# A nanobody against a bacterial MbtH-like protein

The binder covers a patch of β-strands, together with a neighboring helix and loops, on a bacterial MbtH-like domain-containing protein. The surface mixes aromatic and aliphatic side chains with polar groups and a few charges. Every structure and outcome here reflects a computed view of the interface, not a laboratory measurement.

Target sequence: MDELEDRRLYHVVVNDEEQYSIWADGSEIPAGWRTAGFTGDRAACLAHIEQVWTDLRPRSLREWAASNA

Starting nanobody (VHH): QVQLQESGGGLVQPGGSLRLSCAASGRTSRLLYMGWFRQAPGKGREFVASIDWSGSSIDYTDSVKGRFTISRDNAKNTMYLQMNNLKPEDTATYYCARALVVPLSYDERNFDHWGQGTQVTVSS

The two are predicted to dock like this:
């Protein structure tokens, strides 16, 4: 991977399952995903995700587990 | 830091089988998506298969569907690739990799930690 490519601007994006990804600036965000309001280089976006995405289970699984009590 | 180590490669005849392993060590608490890539001489890395932390989200490149099976054992922090009906075009160095995020494409740049690779050679 070219080190200059790692400094390209990315958006942190999130889906309805509260799972996170990154998406390069300048392209239409894929269906099912939306900006999470953070933009930076690849490393900054990954660090942000590590801080905010603390329960890795999809939201639907978490809700199923809670209602199965 | 997470460290990834592949094993299980080798020389096999066409039609044969191999099982690759990818053992994770170090910081293993955030192994969200893992995948296998391969690289033949003179080519770029090609996506082979991916699996999420729960094992419920699995994907394969078209050329291996029905022949390769990805799995993981979270108690052992190990991912596997069962390769059946191997063909000469499967010859490559196979790498395991970790993405911290859901990989929205299987571009190698979406995977941030890589193993050293294990060689698979399919020839008569």
């Amino acid at each position: 991977m070219d080190e200059l490519e790692d400094r390209r601007l990315y958006h942190v994006v999130v889906n309805d399952e509260e799972q996170y990804s990154i998406w390069a600036d300048g392209s239409e965000i894929p269906a099912g995903w939306r900006t999470a309001g953070f933009t930076g280089d690849r490393a900054a976006c990954l660090a942000h995700i590590e801080q905010v995405w603390t329960d890795l289970r999809p939201r639907s699984l978490r809700e199923w587990a809670a209602s199965n009590a | 830091q997470v460290q990834l180590q592949e094993s299980g490669g080798g020389l096999v005849q066409p039609g044969g089988s191999l099982r690759l392993s990818c053992a994770a060590s170090g910081r293993t608490s955030r192994l969200l998506y893992m995948g296998w890539f391969r690289q033949a001489p003179g080519k770029g890395r090609e996506f082979v298969a991916s699996i999420d932390w729960s094992g419920s989200s699995i994907d394969y490149t078209d050329s291996v569907k029905g022949r390769f099976t990805i799995s993981r054992d979270n108690a052992k922090n190990t991912m596997y690739l069962q390769m059946n009906n191997l063909k000469p075009e499967d010859t490559a160095t196979y790498y395991c990799a970790r993405a911290l995020v859901v990989p929205l494409s299987y571009d190698e740049r979406n995977f941030d930690h890589w193993g050293q690779g294990t060689q698979v050679t399919v020839s008569s």

Residues are numbered sequentially along each chain, not by an antibody scheme. Both chains have a Trp53, so its owner is always stated.

## Trial 1: Leu32Val and Leu104Phe

In the Leu32Val/Leu104Phe variant, predicted recognition of the target is better. In CDR1, Val32 keeps leucine's contact with target Trp53 and adds target Leu56. In CDR3, Phe104 retains target Ser21, Trp23 and Trp33 and also reaches Val13 and Pro30, a largely nonpolar setting suited to a ring. Binder Arg109 also no longer sits close to the like charge of target Arg42. Neither mutation can take sole credit, and the pair becomes the current lead.

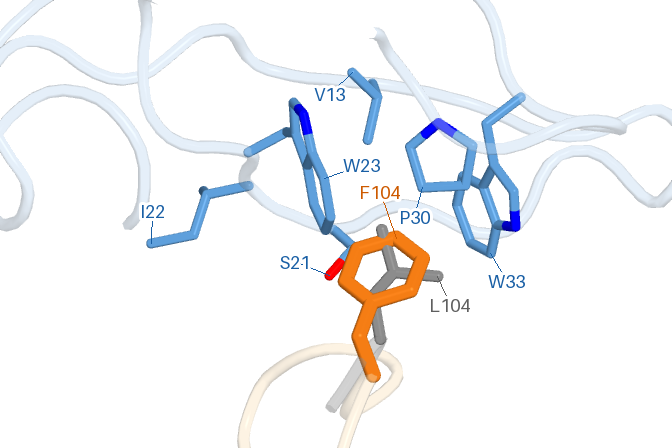
Leu104Phe near target Val13, Trp23, Pro30 and Trp33, with the old side chain gray, the new one orange and target residues blue. The close-ups each come from a single predicted structure, whose polar contacts are dashed; the discussion ignores those that don't recur across predictions.

## Trial 2: Leu31Pro and Val102Ala

Consider Leu31Pro with Val102Ala, which is predicted to worsen binding greatly. No reliable complex emerges. In the current lead, CDR1 Leu31 only grazes target Leu56, while CDR3 Val102 lies against target Gln19 and Trp33, its backbone hydrogen-bonding to the Tyr20 backbone and to Ser21. Alanine may leave a gap and proline may distort CDR1, but their effects cannot be separated.

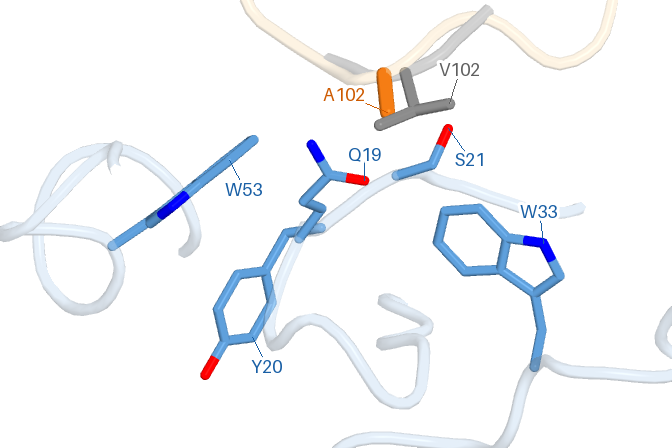
Val102Ala beside target Gln19, Tyr20, Ser21 and Trp33.

## Trial 3: Val102Gln

For the Val102Gln variant, the modelled interface is far weaker. The binder has no dependable placement, and this time position 102 alone is responsible. Valine's compact, branched side chain favors an extended backbone, which probably supports both the pairing with target Tyr20 and the fit against Trp33.

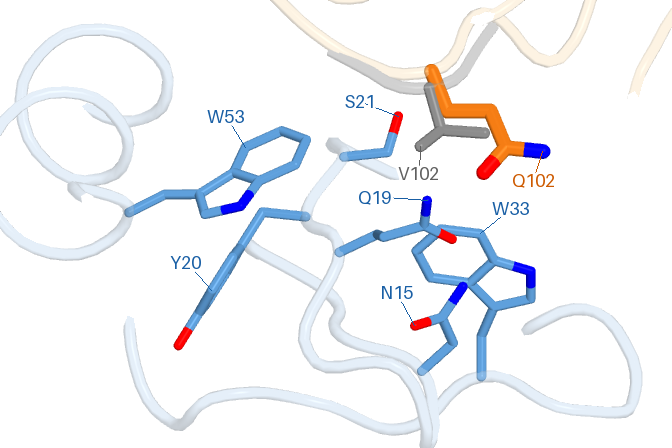
Val102Gln among target Gln19, Tyr20, Ser21 and Trp33.

## Trial 4: Val101Asn and Val102Phe

In the Val101Asn/Val102Phe variant, predicted recognition is far poorer. The binding arrangement becomes uncertain. CDR3 Val101 normally meets target Ser21 and Ile49, and asparagine offers less nonpolar surface there, while phenylalanine may crowd the strand pairing at 102. Either could be at fault.

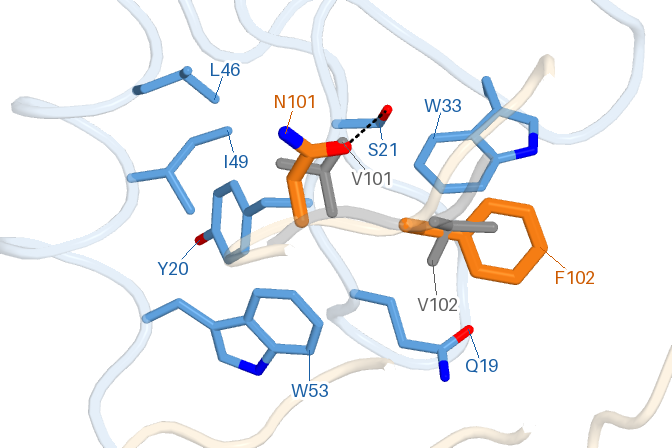
Val101Asn and Val102Phe with target Tyr20, Ser21, Trp33 and Ile49.

## Trial 5: Arg30Gln and Trp53Arg

Consider Arg30Gln with Trp53Arg, which is expected to weaken binding sharply. Again, no trustworthy complex forms. In the current lead, CDR1 Arg30 hydrogen-bonds to the backbone of target Trp53, and the binder's own Trp53, in CDR2, rests on target Leu56 and Arg57. The pair shortens a hydrogen-bond donor and may bring a positive charge near Arg57, both plausible costs.

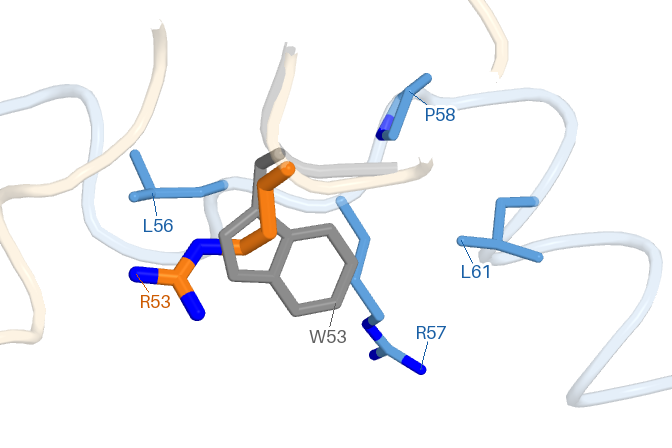
Binder Trp53Arg, laid onto the earlier design's pose, near target Leu56, Arg57, Pro58 and Leu61.

## Trial 6: Val101Tyr

For the Val101Tyr variant, the computed interface is stronger. Valine touches target Ser21 and Ile49; tyrosine gives up Ile49, keeps Ser21, gains Ile22 and Leu46, and hydrogen-bonds to Arg42. A ring with a polar tip appears to suit this junction of strand and helix, where nonpolar surface borders a charge. Tyr101 joins the current lead.

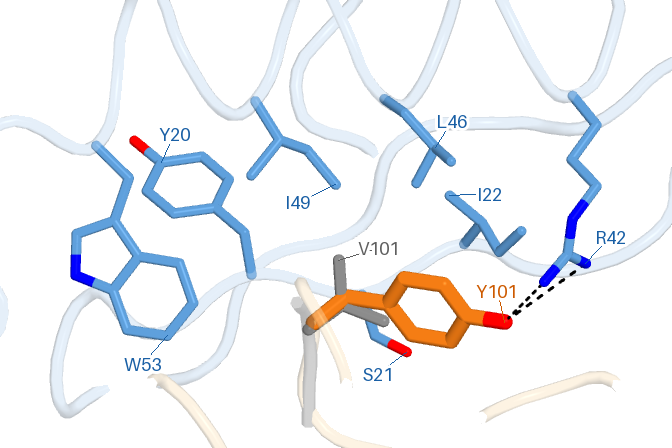
Val101Tyr with target Ser21, Ile22, Arg42, Leu46 and Ile49.

## Trial 7: Tyr101Gly

In the Tyr101Gly variant, predicted recognition is much poorer. The binder loses its well-defined placement. Glycine has no side chain to meet target Ser21, Ile22, Leu46 or Arg42, and its flexibility may also loosen the adjacent backbone of binder Val102.

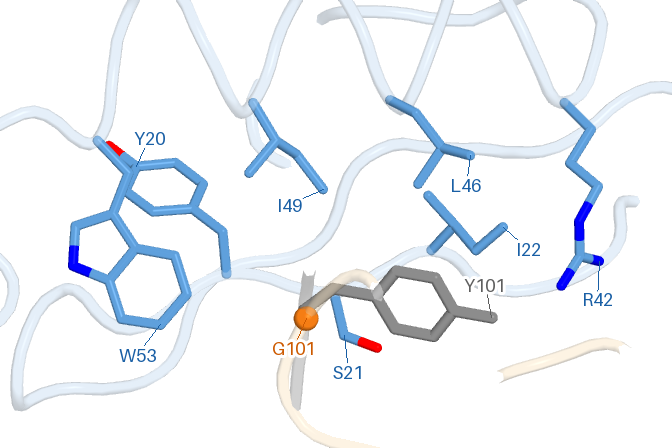
Tyr101Gly beside target Ser21, Ile22, Arg42 and Leu46.

## Trial 8: Arg109Glu

Consider Arg109Glu, which is predicted to improve binding. This CDR3 position loses a salt bridge with target Glu5 and keeps its backbone hydrogen bond to target Arg42, so the contacts alone do not explain the gain. A negative charge may simply be more comfortable near Arg42, though no new salt bridge appears. Glu109 is carried forward.

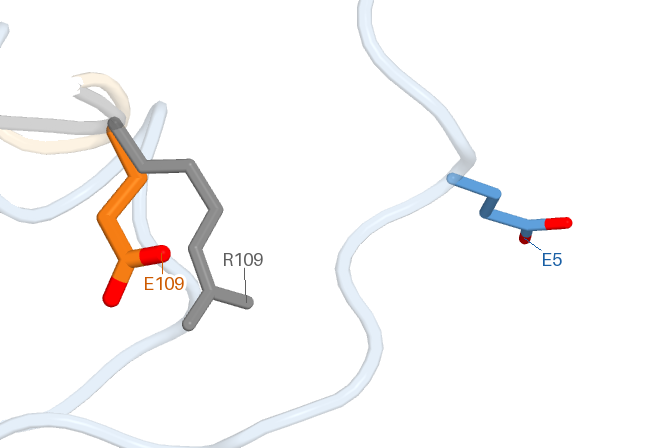
Arg109Glu with target Glu5.

## Trial 9: Phe104Trp

For the Phe104Trp variant, the modelled interface is weaker. Tryptophan keeps target Ser21, Trp23, Pro30 and Trp33 and adds hydrogen bonds to Ser21 and the Ile22 backbone, but loses Val13. The larger ring may fit awkwardly, at a cost those bonds do not repay. Phe104 stays.

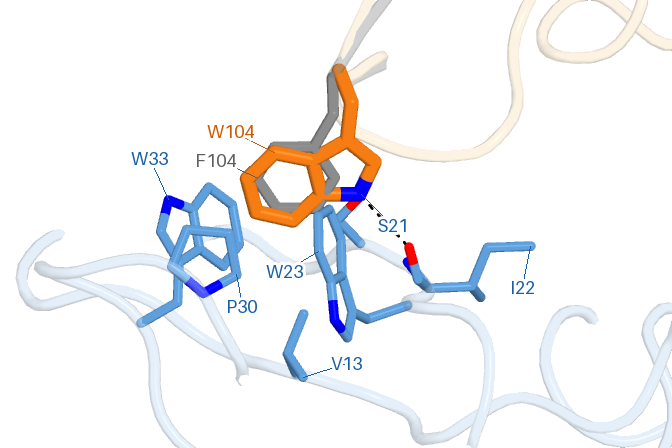
Phe104Trp among target Val13, Ser21, Ile22, Trp23, Pro30 and Trp33.

## Trial 10: Leu31Phe and Phe104Trp

In the Leu31Phe/Phe104Trp variant, predicted recognition is far poorer. Trp104 makes the same contacts as in trial 9, while Phe31 gives up the light touch on target Leu56 and finds no stable partner. Binder Arg27 loses its salt bridge with target Glu50, which binder Arg30 now leans on. The drop exceeds that of Trp104 alone, suggesting that Phe31 unsettles CDR1.

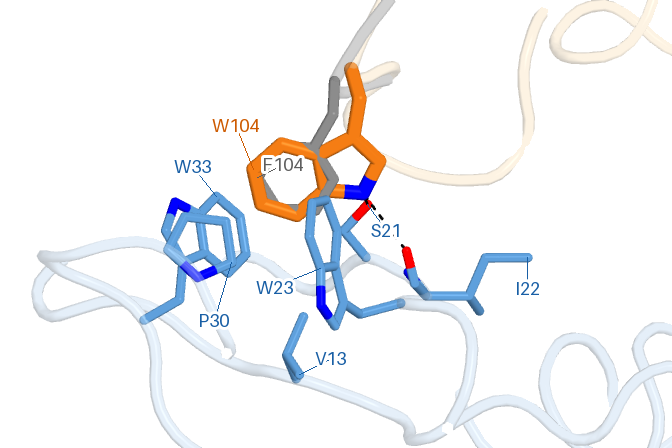
Phe104Trp, one of this trial's two mutations, near target Ser21, Ile22, Trp23 and Trp33.

## Trial 11: Val32Phe

Consider Val32Phe, which is expected to worsen binding substantially. Phenylalanine meets the same target residues as valine, Trp53 and Leu56, but CDR2 Ser54 loses contact with target Pro58. The ring may push the neighboring loop away, in a space that accommodates leucine or valine.

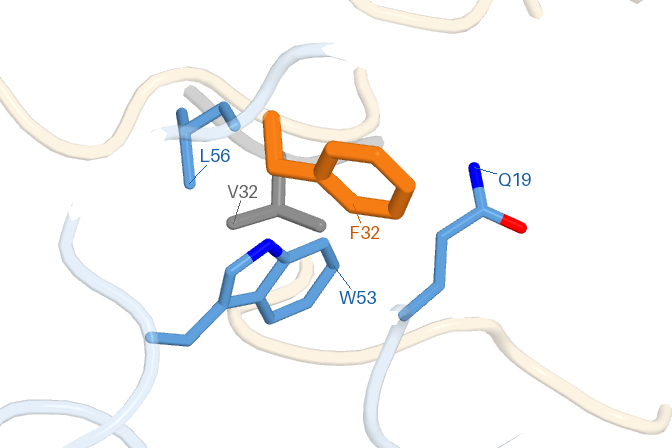
Val32Phe beside target Gln19, Trp53 and Leu56.

## Trial 12: Phe104Leu

For the Phe104Leu variant, predicted binding is about the same. Restoring leucine drops target Val13 and Pro30 but preserves Ser21, Trp23 and Trp33, so those outer contacts seem dispensable. This hints that Val32 mattered in trial 1, although the background has since changed. The current lead keeps Phe104.

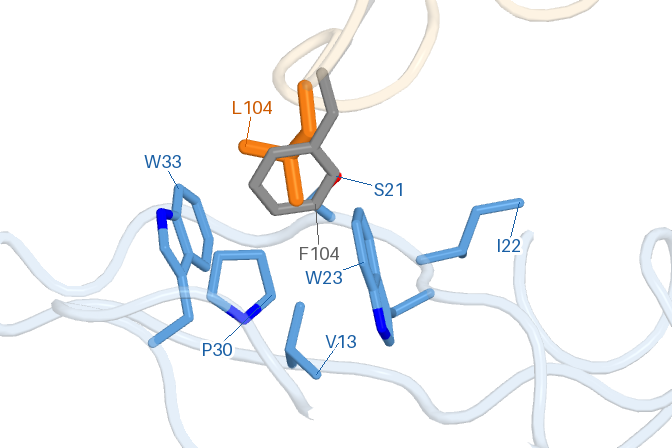
Phe104Leu with target Val13, Ser21, Trp23, Pro30 and Trp33.

## Trial 13: Arg30Phe and Tyr101Lys

In the Arg30Phe/Tyr101Lys variant, computed recognition is much poorer. Phe30 trades the hydrogen bond to the target Trp53 backbone for contact with target Ile49, Glu50, Trp53 and Leu56. Lys101 keeps target Ser21 and Leu46, loses Ile22, and replaces the hydrogen bond to Arg42 with a like charge nearby. Binder Ser54 also leaves target Pro58.

Binder Val102 gains contact with target Trp53, and binder Asp112 a salt bridge with target Arg42, but these do not compensate. Repulsion and lost hydrogen bonds are plausible causes, with neither mutation isolated.

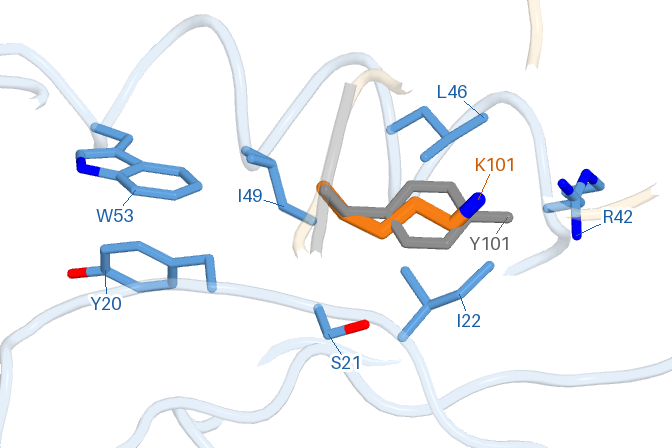
Tyr101Lys near target Ser21, Ile22, Arg42 and Leu46.

## Trial 14: Phe104Ile

Consider Phe104Ile, which is predicted to leave binding essentially unchanged. Isoleucine keeps target Ser21, Trp23, Pro30 and Trp33, losing only Val13. Since leucine also does without Val13, that loss is unlikely to explain tryptophan's penalty; excess bulk fits better. Phe104 remains.

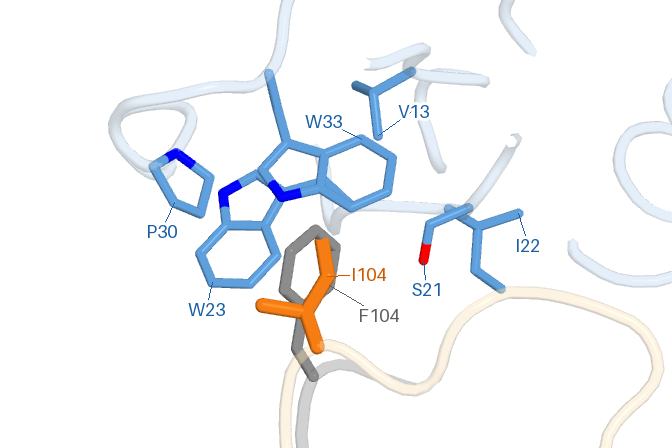
Phe104Ile among target Val13, Ser21, Trp23, Pro30 and Trp33.

## Trial 15: Val102Thr and Phe104Trp

For the Val102Thr/Phe104Trp variant, the modelled interface is far weaker. No convincing complex is found, whereas Trp104 alone still gives one, which implicates Thr102, at least in this pairing. Threonine has valine's shape but swaps a methyl for a hydroxyl, suggesting that the site against target Trp33 needs nonpolar character as well as fit.

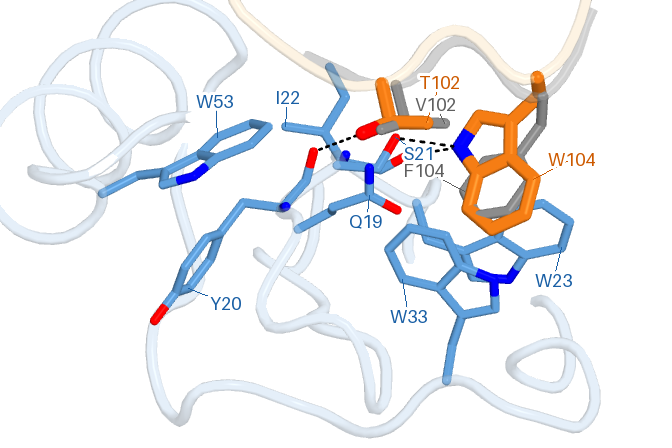
Val102Thr and Phe104Trp with target Tyr20, Ser21, Trp23 and Trp33.

## Trial 16: Arg30Gln

In the Arg30Gln variant, predicted recognition is poorer. Glutamine loses the hydrogen bond to the target Trp53 backbone and only brushes that residue and target Glu50, probably for lack of reach. The milder drop than in trial 5 suggests that binder Trp53Arg added harm there, though the backgrounds differ. Arg30 stays.

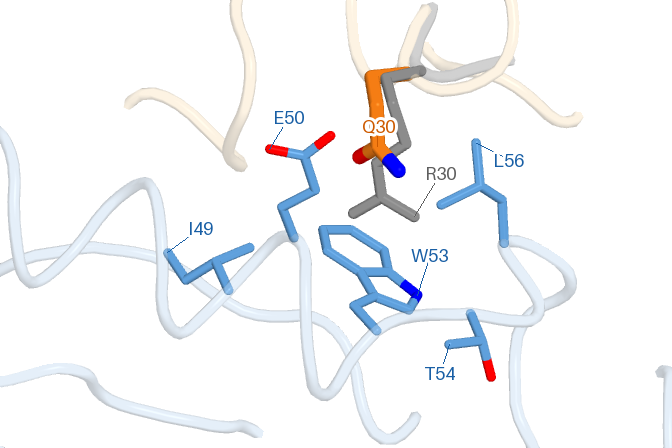
Arg30Gln near target Glu50, Trp53 and Leu56.

## What this target wants from a binder

The best design is the lead from trial 8, carrying Leu32Val, Val101Tyr, Leu104Phe and Arg109Glu. It is predicted to bind far better than the start, with moderate confidence in the modelled interface.

Final sequence: QVQLQESGGGLVQPGGSLRLSCAASGRTSRLVYMGWFRQAPGKGREFVASIDWSGSSIDYTDSVKGRFTISRDNAKNTMYLQMNNLKPEDTATYYCARALYVPFSYDEENFDHWGQGTQVTVSS

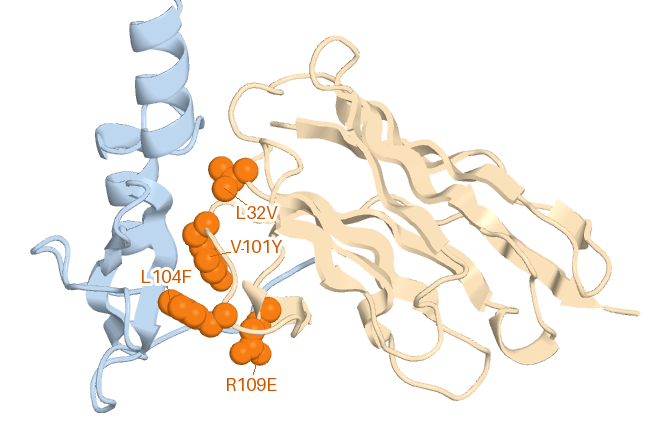
The final complex, with the target pale blue, the binder pale orange and side chains that differ from the start as orange spheres.

The predictions favor a CDR3 anchored along the target strand at Tyr20 and Ser21. Binder position 102 prefers compact, nonpolar valine, and every variant replacing it fares far worse. Position 101 favors tyrosine, spanning target Ile22, Leu46 and Arg42. Position 104 accepts phenylalanine, leucine or isoleucine against target Trp23 and Trp33, and 109 does better with glutamate than arginine.

In the other loops, the predictions favor Arg30 reaching the target Trp53 backbone and a modest aliphatic residue at 32. They also support keeping binder Arg27 by target Glu50, binder Trp53 on target Leu56 and Arg57, and binder Ser54 by target Pro58, although none is tested alone. They disfavor phenylalanine at 31 or 32, glycine at 101, tryptophan at 104 and, more tentatively, positive charge near target Arg42.